Nanobody mutations against an ArsR family regulator

The starting design is a nanobody modelled against a largely helical surface of an ArsR family transcriptional regulator from Cardiobacteriaceae. All structures and outcomes here are computed, and none has been checked by experiment.

Target sequence: MMQDAVRAYRRRAILSLLEYDSDYRLSLDMLDLCLEQTGQNITYDQLQTEIAWLEEQGYISRSHPSPNLTMVTLTDRGLEIARGKARAHGIRDLRPSELRDIEARR

Starting nanobody: QVQLVESGGGLVQVGGSLRLSCVVSGSVDSLMMMGWYRQAPGKRREMVADIFLNGKTFYAGSVKGRFTISRDNAKKTSYLQMNNVKPEDTGVYYCRLLSFLTYWGQGTQVTVSS

A model of the two together, with the target as the first chain:
């Protein structure tokens, strides 16, 4: 239960970081760095596990432009989740205040 | 509601300095990343600088060495110190915040005159 909540939080953070990028895309190494810098200290193996889960759900896609580079990109569905247009099982729900913030933008 | 309020914009002479401030008001879950974007007339918005919660910084190549981003987490504020400004730095500067959602300020005009 607590471990599930921690993973859901991390998955939201990953989607949020990708949405923040102008191209909705970051390298896996940059995601690792960003998560560390924002207080989400996870191992690289744990990050890869969350990325694999997110890809299986269709929220991100991975590509390998070179042997040492993995790029992570939001799908259209992943962008909807990141922006609060839909909820996703296993990903932190946006809080009522955050949903109101989205509504206020309209 | 979360609001980002920029201040400190205005007219500055080439080679001069200007300091922008952005205050976050309202309830946010975290201040994961704060940053500054700018938009010149007829141009796309471009990233200027980002600063993470722990103080790590990133800069656009065009401003590296001239601009410094900083943050005061207790005041929920970011600062952009603009030194040795150039005409190409003219534009509307937007504060940006990442807190599971991305929030934007309304913008503050910076005009560099010769």
């Amino acid at each position: 239960m607590m471990q599930d909540a921690v993973r859901a939080y991390r998955r939201r953070a990953i989607l949020s970081l990708l949405e923040y990028d102008s191209d909705y895309r970051l390298s896996l190494d940059m995601l690792d760095l960003c998560l560390e810098q924002t207080g989400q200290n996870i191992t690289y193996d744990q990050l890869q596990t969350e990325i694999a889960w997110l890809e299986e759900q269709g929220y991100i896609s991975r590509s390998h432009p070179s042997p040492n580079l993995t790029m992570v990109t939001l799908t259209d569905r992943g962008l909807e989740i990141a922006r609060g247009k839909a909820r996703a099982h296993g990903i932190r729900d946006l809080r009522p205040s955050e949903l109101r913030d989205i509504e206020a933008r309209r | 509601q979360v609001q980002l309020v920029e201040s400190g914009g205005g007219l500055v002479q080439v080679g001069g300095s200007l300091r922008l401030s952005c205050v976050v008001s309202g309830s946010v879950d975290s201040l994961m990343m704060m940053g500054w974007y700018r938009q010149a007339p007829g141009k796309r918005r471009e990233m200027v600088a980002d600063i993470f919660l722990n103080g790590k910084t990133f800069y656009a190549g065009s401003v590296k060495g001239r601009f410094t981003i900083s943050r005061d987490n207790a005041k929920k504020t970011s600062y952009l110190q603009m030194n040795n400004v150039k005409p190409e730095d003219t534009g509307v500067y937007y504060c940006r915040l990442l807190s599971f959602l991305t929030y934007w300020g309304q913008g503050t005009q910076v005009t560099v005159s010769s």

Numbering is sequential along each chain, with no antibody scheme. CDR1 reaches target Tyr9, Ala13 and Thr38, CDR2 covers the helix from Met30 to Thr38, and CDR3 spans the Tyr9 to Tyr20 helix and the C-terminal region. Each mutant is built on the reference, the best design so far.

1. Met32 to Phe in CDR1 leaves predicted binding about the same. Methionine touches target Ala13 and Thr38, whereas the ring keeps only Thr38. Binder Asp29 also loses its hydrogen bond to target Tyr9 and sits near the like charge of Glu98. The larger side chain seems tolerated, but the reference stays.

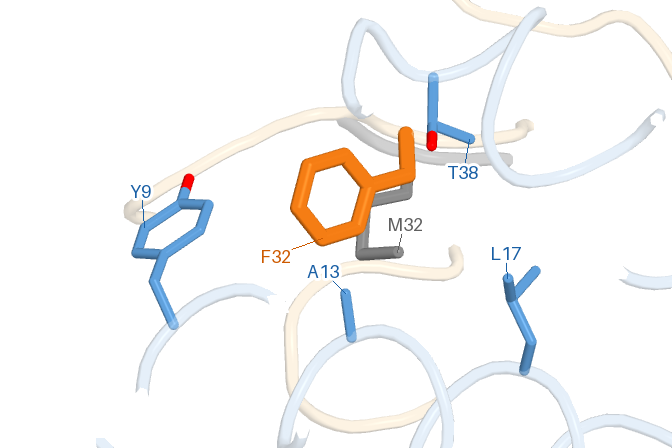
Met32 to Phe near target Ala13 and Thr38, with the old side chain gray, the new one orange and target residues blue, as in all close-ups. These views use one predicted model apiece and draw its polar contacts as dashes; a bond that most other predictions lack is treated as absent in the text.

2. With Met32 to His and Tyr103 to Asp, the nanobody is far less likely to bind, by the model. No reliable pose emerges. Histidine brings polarity to a mostly nonpolar spot, and aspartate puts negative charge where the CDR3 tyrosine hydrogen-bonds to target Asp101. Either could be responsible.

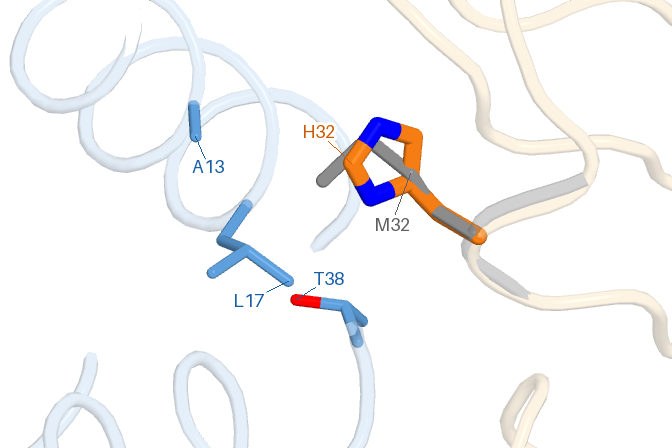
Met32 to His, overlaid on the reference pose beside target Ala13, Leu17 and Thr38.

3. Phe100 to Glu in CDR3 is predicted to impair binding severely. The ring lies against target Tyr9, Arg12, Ala13 and Arg92, and the mutant cannot be placed with confidence. Those arginines might seem to invite an acid, but they probably serve as packing surfaces here.

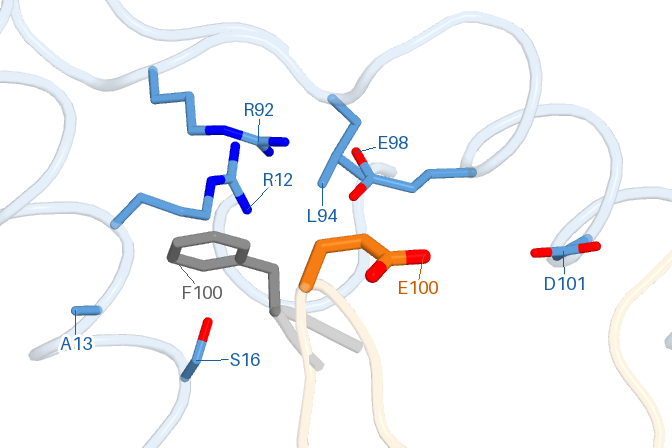
Phe100 to Glu, overlaid on the reference pose near target Arg12, Ala13 and Arg92.

4. Together, Asp29 to Ser and Thr102 to Ser are predicted to improve binding. In CDR1, Ser29 trades salt bridges with target Arg92 and Arg95, and a hydrogen bond to Tyr9, for hydrogen bonds to Arg92 and Glu98. A neutral hydroxyl may suit this mix of charges. In CDR3, Ser102 gives up target Glu19 and Tyr20 but keeps the backbone bond to Arg105. Neither mutation is tested alone, and both enter the reference.

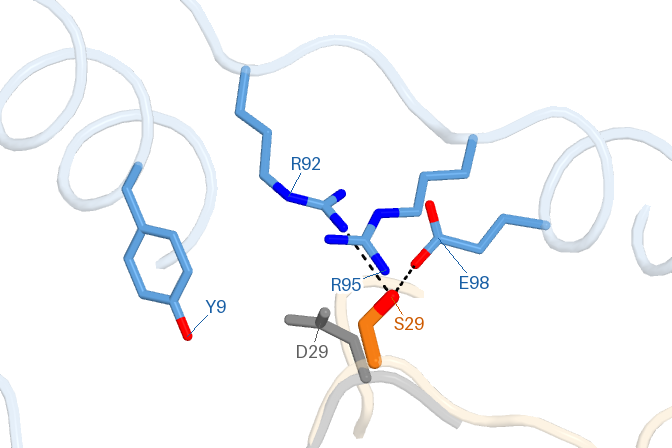
Asp29 to Ser among target Tyr9, Arg92, Arg95 and Glu98.

5. Leu53 to Ile in CDR2 makes no appreciable difference to predicted binding. Leucine rests on target Thr38, while isoleucine only grazes Gln37 and Thr38, and binder Asn54 loses its backbone bond to Gln37. Close packing here appears dispensable. Leucine stays.

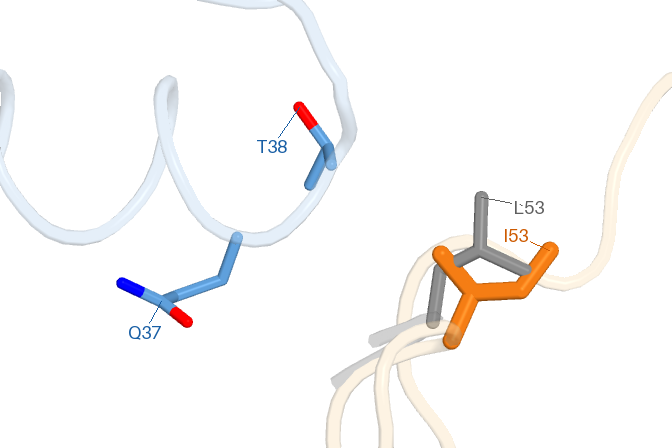
Leu53 to Ile beside target Gln37 and Thr38.

6. Phe52 to His makes binding much less likely, by the model. This CDR2 ring covers target Cys34, Gln37 and Thr38, and histidine yields no dependable pose. A smaller, more polar ring may cover that helix face poorly.

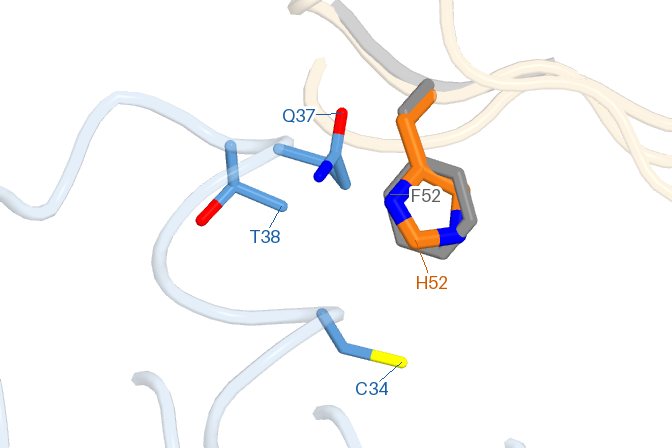
Phe52 to His, overlaid on the reference pose at target Cys34, Gln37 and Thr38.

7. Combining Phe52 to Leu with Phe100 to Leu is predicted to impair binding heavily. The model finds no convincing arrangement. Leucine is hydrophobic but lacks the broad, flat face these rings present around target Cys34 and Arg12, respectively. Shape or size probably matters at one or both sites.

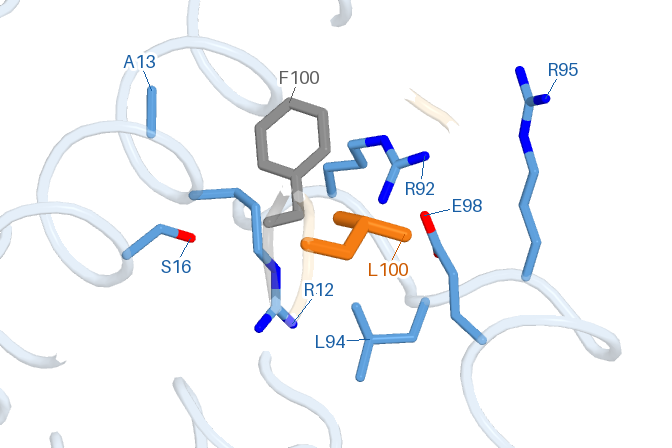
Phe100 to Leu, overlaid on the reference pose near target Arg12, Ala13 and Arg92.

8. Asn54 to Gly in CDR2 gives a nanobody more likely to bind, by the model. The side-chain contacts with target Gln37 disappear, but the backbone bond remains, and the backbones of binder Gly55 and Lys56 now bond to Gln37 too. Binder Met32 also reaches target Leu17. Glycine's flexibility may let the turn settle around the glutamine, and this mutant becomes the reference.

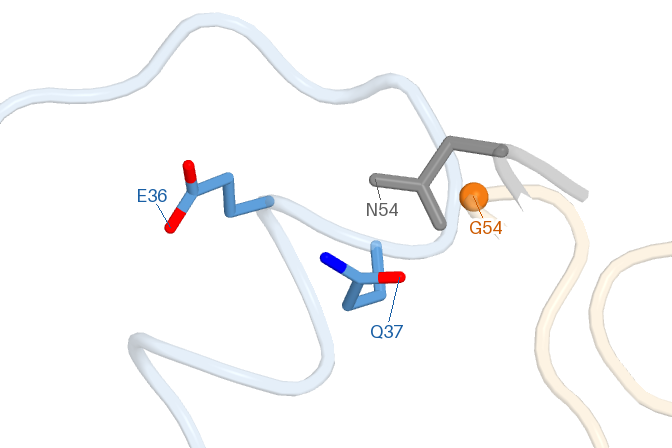
Asn54 to Gly next to target Glu36 and Gln37.

9. For Lys56 to Arg plus Tyr103 to His, the prediction is greatly impaired binding. Yet Arg56 in CDR2 keeps the packing and hydrogen bonding to target Gln37, and His103 does likewise at Asp101. Binder Ser29 loses target Arg92, while binder Leu101 gains Arg83. These small shifts do not explain so large a drop.

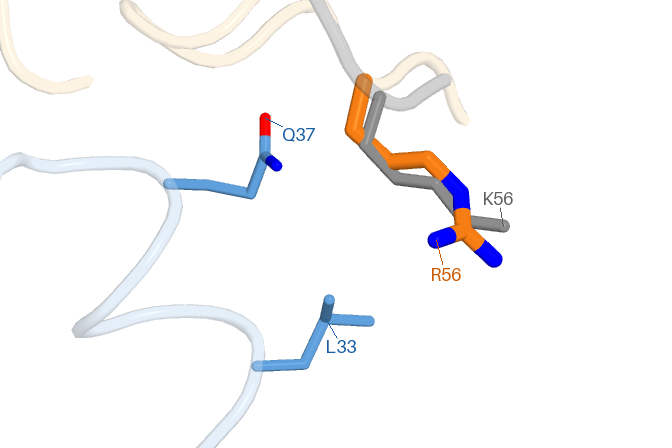
Lys56 to Arg alongside target Leu33 and Gln37.

10. Met33 to Ile in CDR1 is predicted to improve binding and is carried forward. Both side chains lie against target Tyr20, and the stiffer, branched isoleucine may support that ring better. Binder Leu101 gains target Arg83, but it also does so in mutant 9, so that contact is a weak explanation.

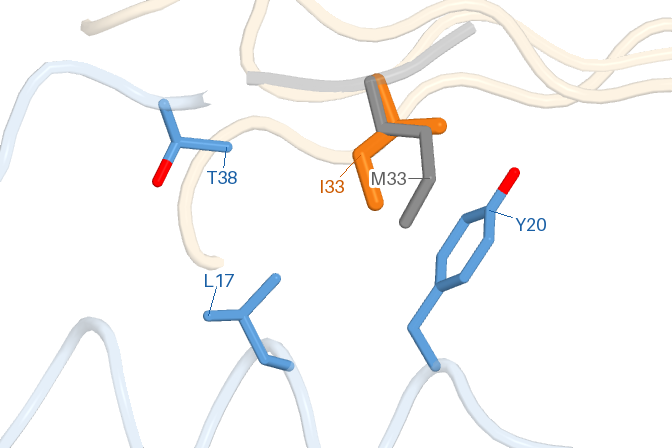
Met33 to Ile near target Leu17, Tyr20 and Thr38.

11. A mutant carrying Leu98 to Pro and Leu101 to Glu is far less likely to bind, by the model. Its pose is uncertain. In the reference, Leu98 meets target Ser16, Leu17 and Tyr20, while Leu101 nestles among Arg83, Leu94, Glu98 and Ile102. Proline could distort CDR3, and glutamate would bring charge into a partly greasy site beside another acid.

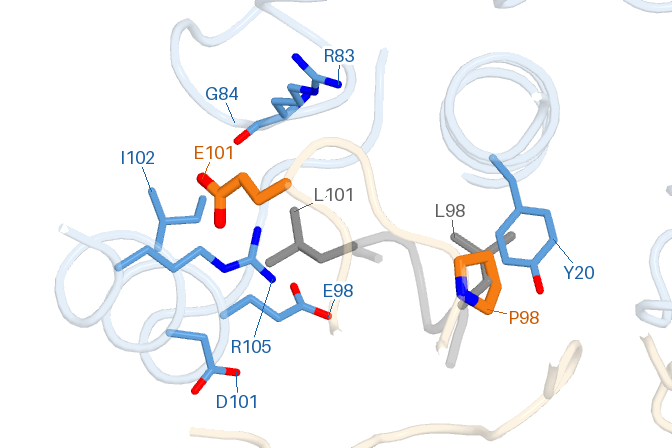
Leu101 to Glu and Leu98 to Pro, overlaid on the reference pose near target Tyr20, Glu98 and Ile102.

12. Predicted binding is essentially unchanged by Ile33 to Val. The shorter side chain still touches target Tyr20, suggesting that branching matters more than length. Isoleucine remains in the reference.

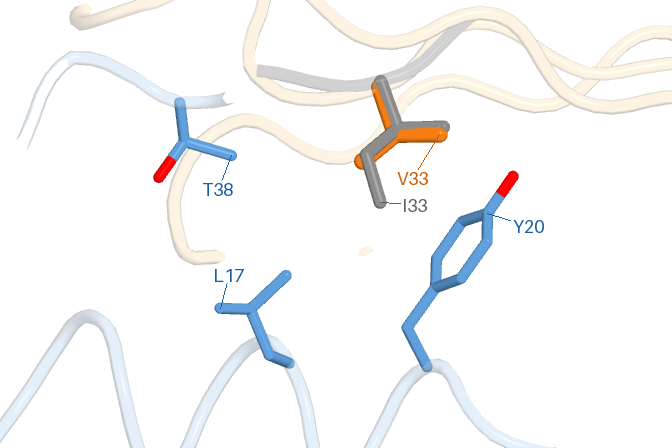
Ile33 to Val near target Leu17 and Tyr20.

13. Leu101 to Met with Ser102 to Leu is predicted to impair binding sharply. No trustworthy pose results. Methionine may fit less snugly against target Leu94 and Ile102, or leucine may crowd the place where serine's backbone bonds to target Arg105. The two effects cannot be separated.

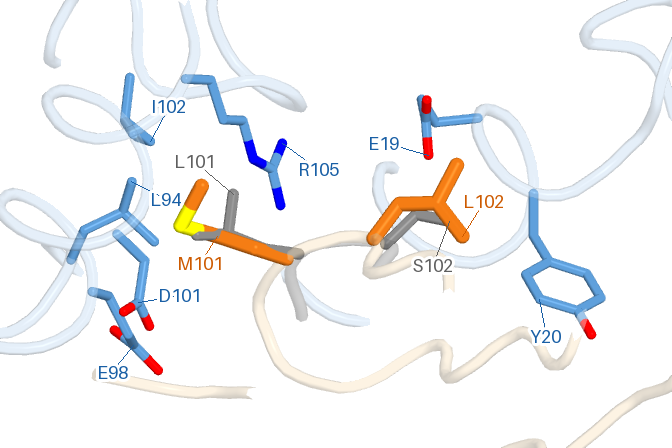
Leu101 to Met and Ser102 to Leu, overlaid on the reference pose near target Glu19, Leu94, Ile102 and Arg105.

14. By the model, Phe100 to Asn makes the nanobody much less likely to bind. As with glutamate, the pose is unresolved. Asparagine is neutral, so the shared problem is probably loss of the large nonpolar ring between target Tyr9, Arg12, Ala13 and Arg92.

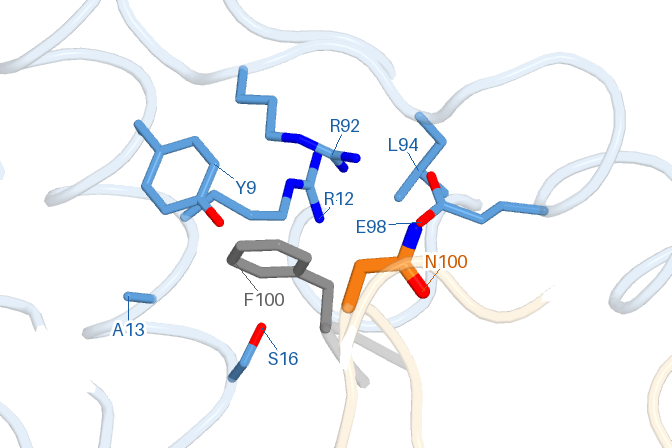
Phe100 to Asn, overlaid on the reference pose among target Tyr9, Arg12, Ala13 and Arg92.

15. Arg96 to Leu in CDR3 is predicted to impair binding. Leucine still touches target Tyr20 but cannot hydrogen-bond to its backbone. Binder Tyr37 gains a bond to Tyr20, while binder Gln1, Val2 and Phe58 lose contacts with target Ala104, Asp101 and Met30, respectively. Arginine may therefore help position the whole nanobody, and it stays.

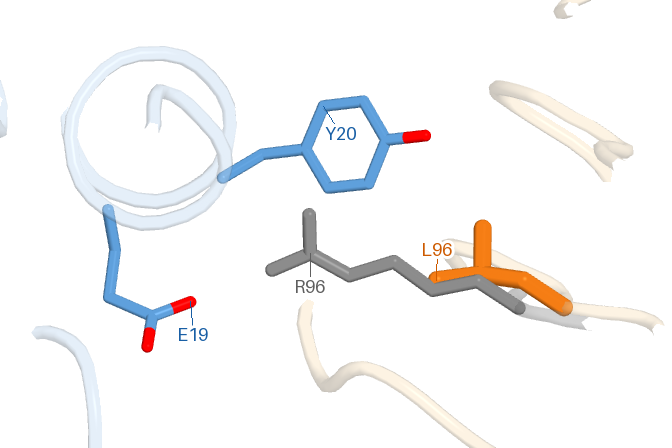
Arg96 to Leu beside target Glu19 and Tyr20.

16. Asp50 to His in CDR2 leaves the nanobody far less likely to bind, by the model. Aspartate contacts target Tyr20 and hydrogen-bonds to it, whereas the mutant has no credible pose. The bulkier, largely uncharged histidine probably cannot reproduce that pairing.

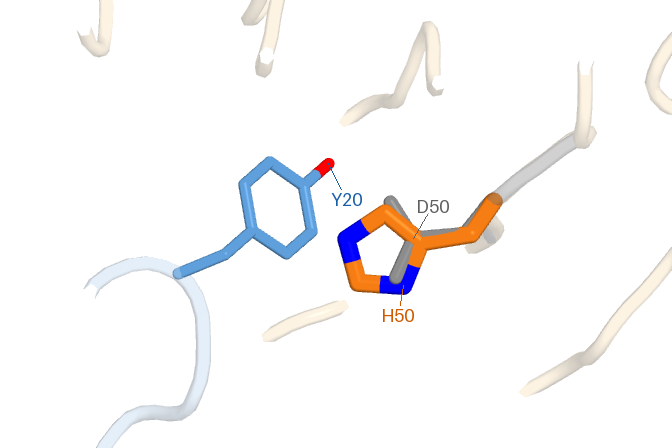
Asp50 to His, overlaid on the reference pose at target Tyr20.

The best design overall is mutant 10, which carries Asp29 to Ser, Met33 to Ile, Asn54 to Gly and Thr102 to Ser. Its interface is modelled with confidence, and it is predicted to be far more likely to bind than the start.

Final nanobody: QVQLVESGGGLVQVGGSLRLSCVVSGSVSSLMIMGWYRQAPGKRREMVADIFLGGKTFYAGSVKGRFTISRDNAKKTSYLQMNNVKPEDTGVYYCRLLSFLSYWGQGTQVTVSS

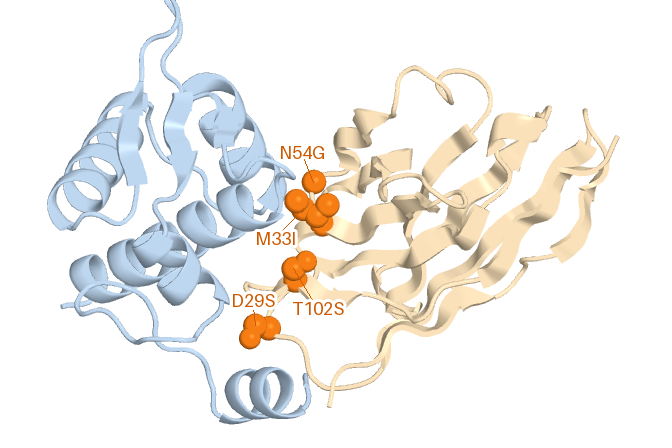
The final complex, with the target pale blue, the binder pale orange and side chains that differ from the start as orange spheres.

Against this target, the predictions favor binder Phe100 beside target Tyr9 and Arg12, and Phe52 across the helix bearing target Cys34. Target Tyr20 is best served by binder Asp50 and Arg96 as hydrogen-bond partners, with isoleucine or valine at 33. Glycine at 54 suits backbone bonding to target Gln37. Serines at 29 and 102, and leucines at 98 and 101, are also favored, though the evidence comes from paired mutations.

The predictions argue against polar replacements for either phenylalanine, histidine at 50, leucine at 96, and pairing Arg56 with His103. They also caution against assuming that a salt bridge or a similar side chain is automatically a good choice.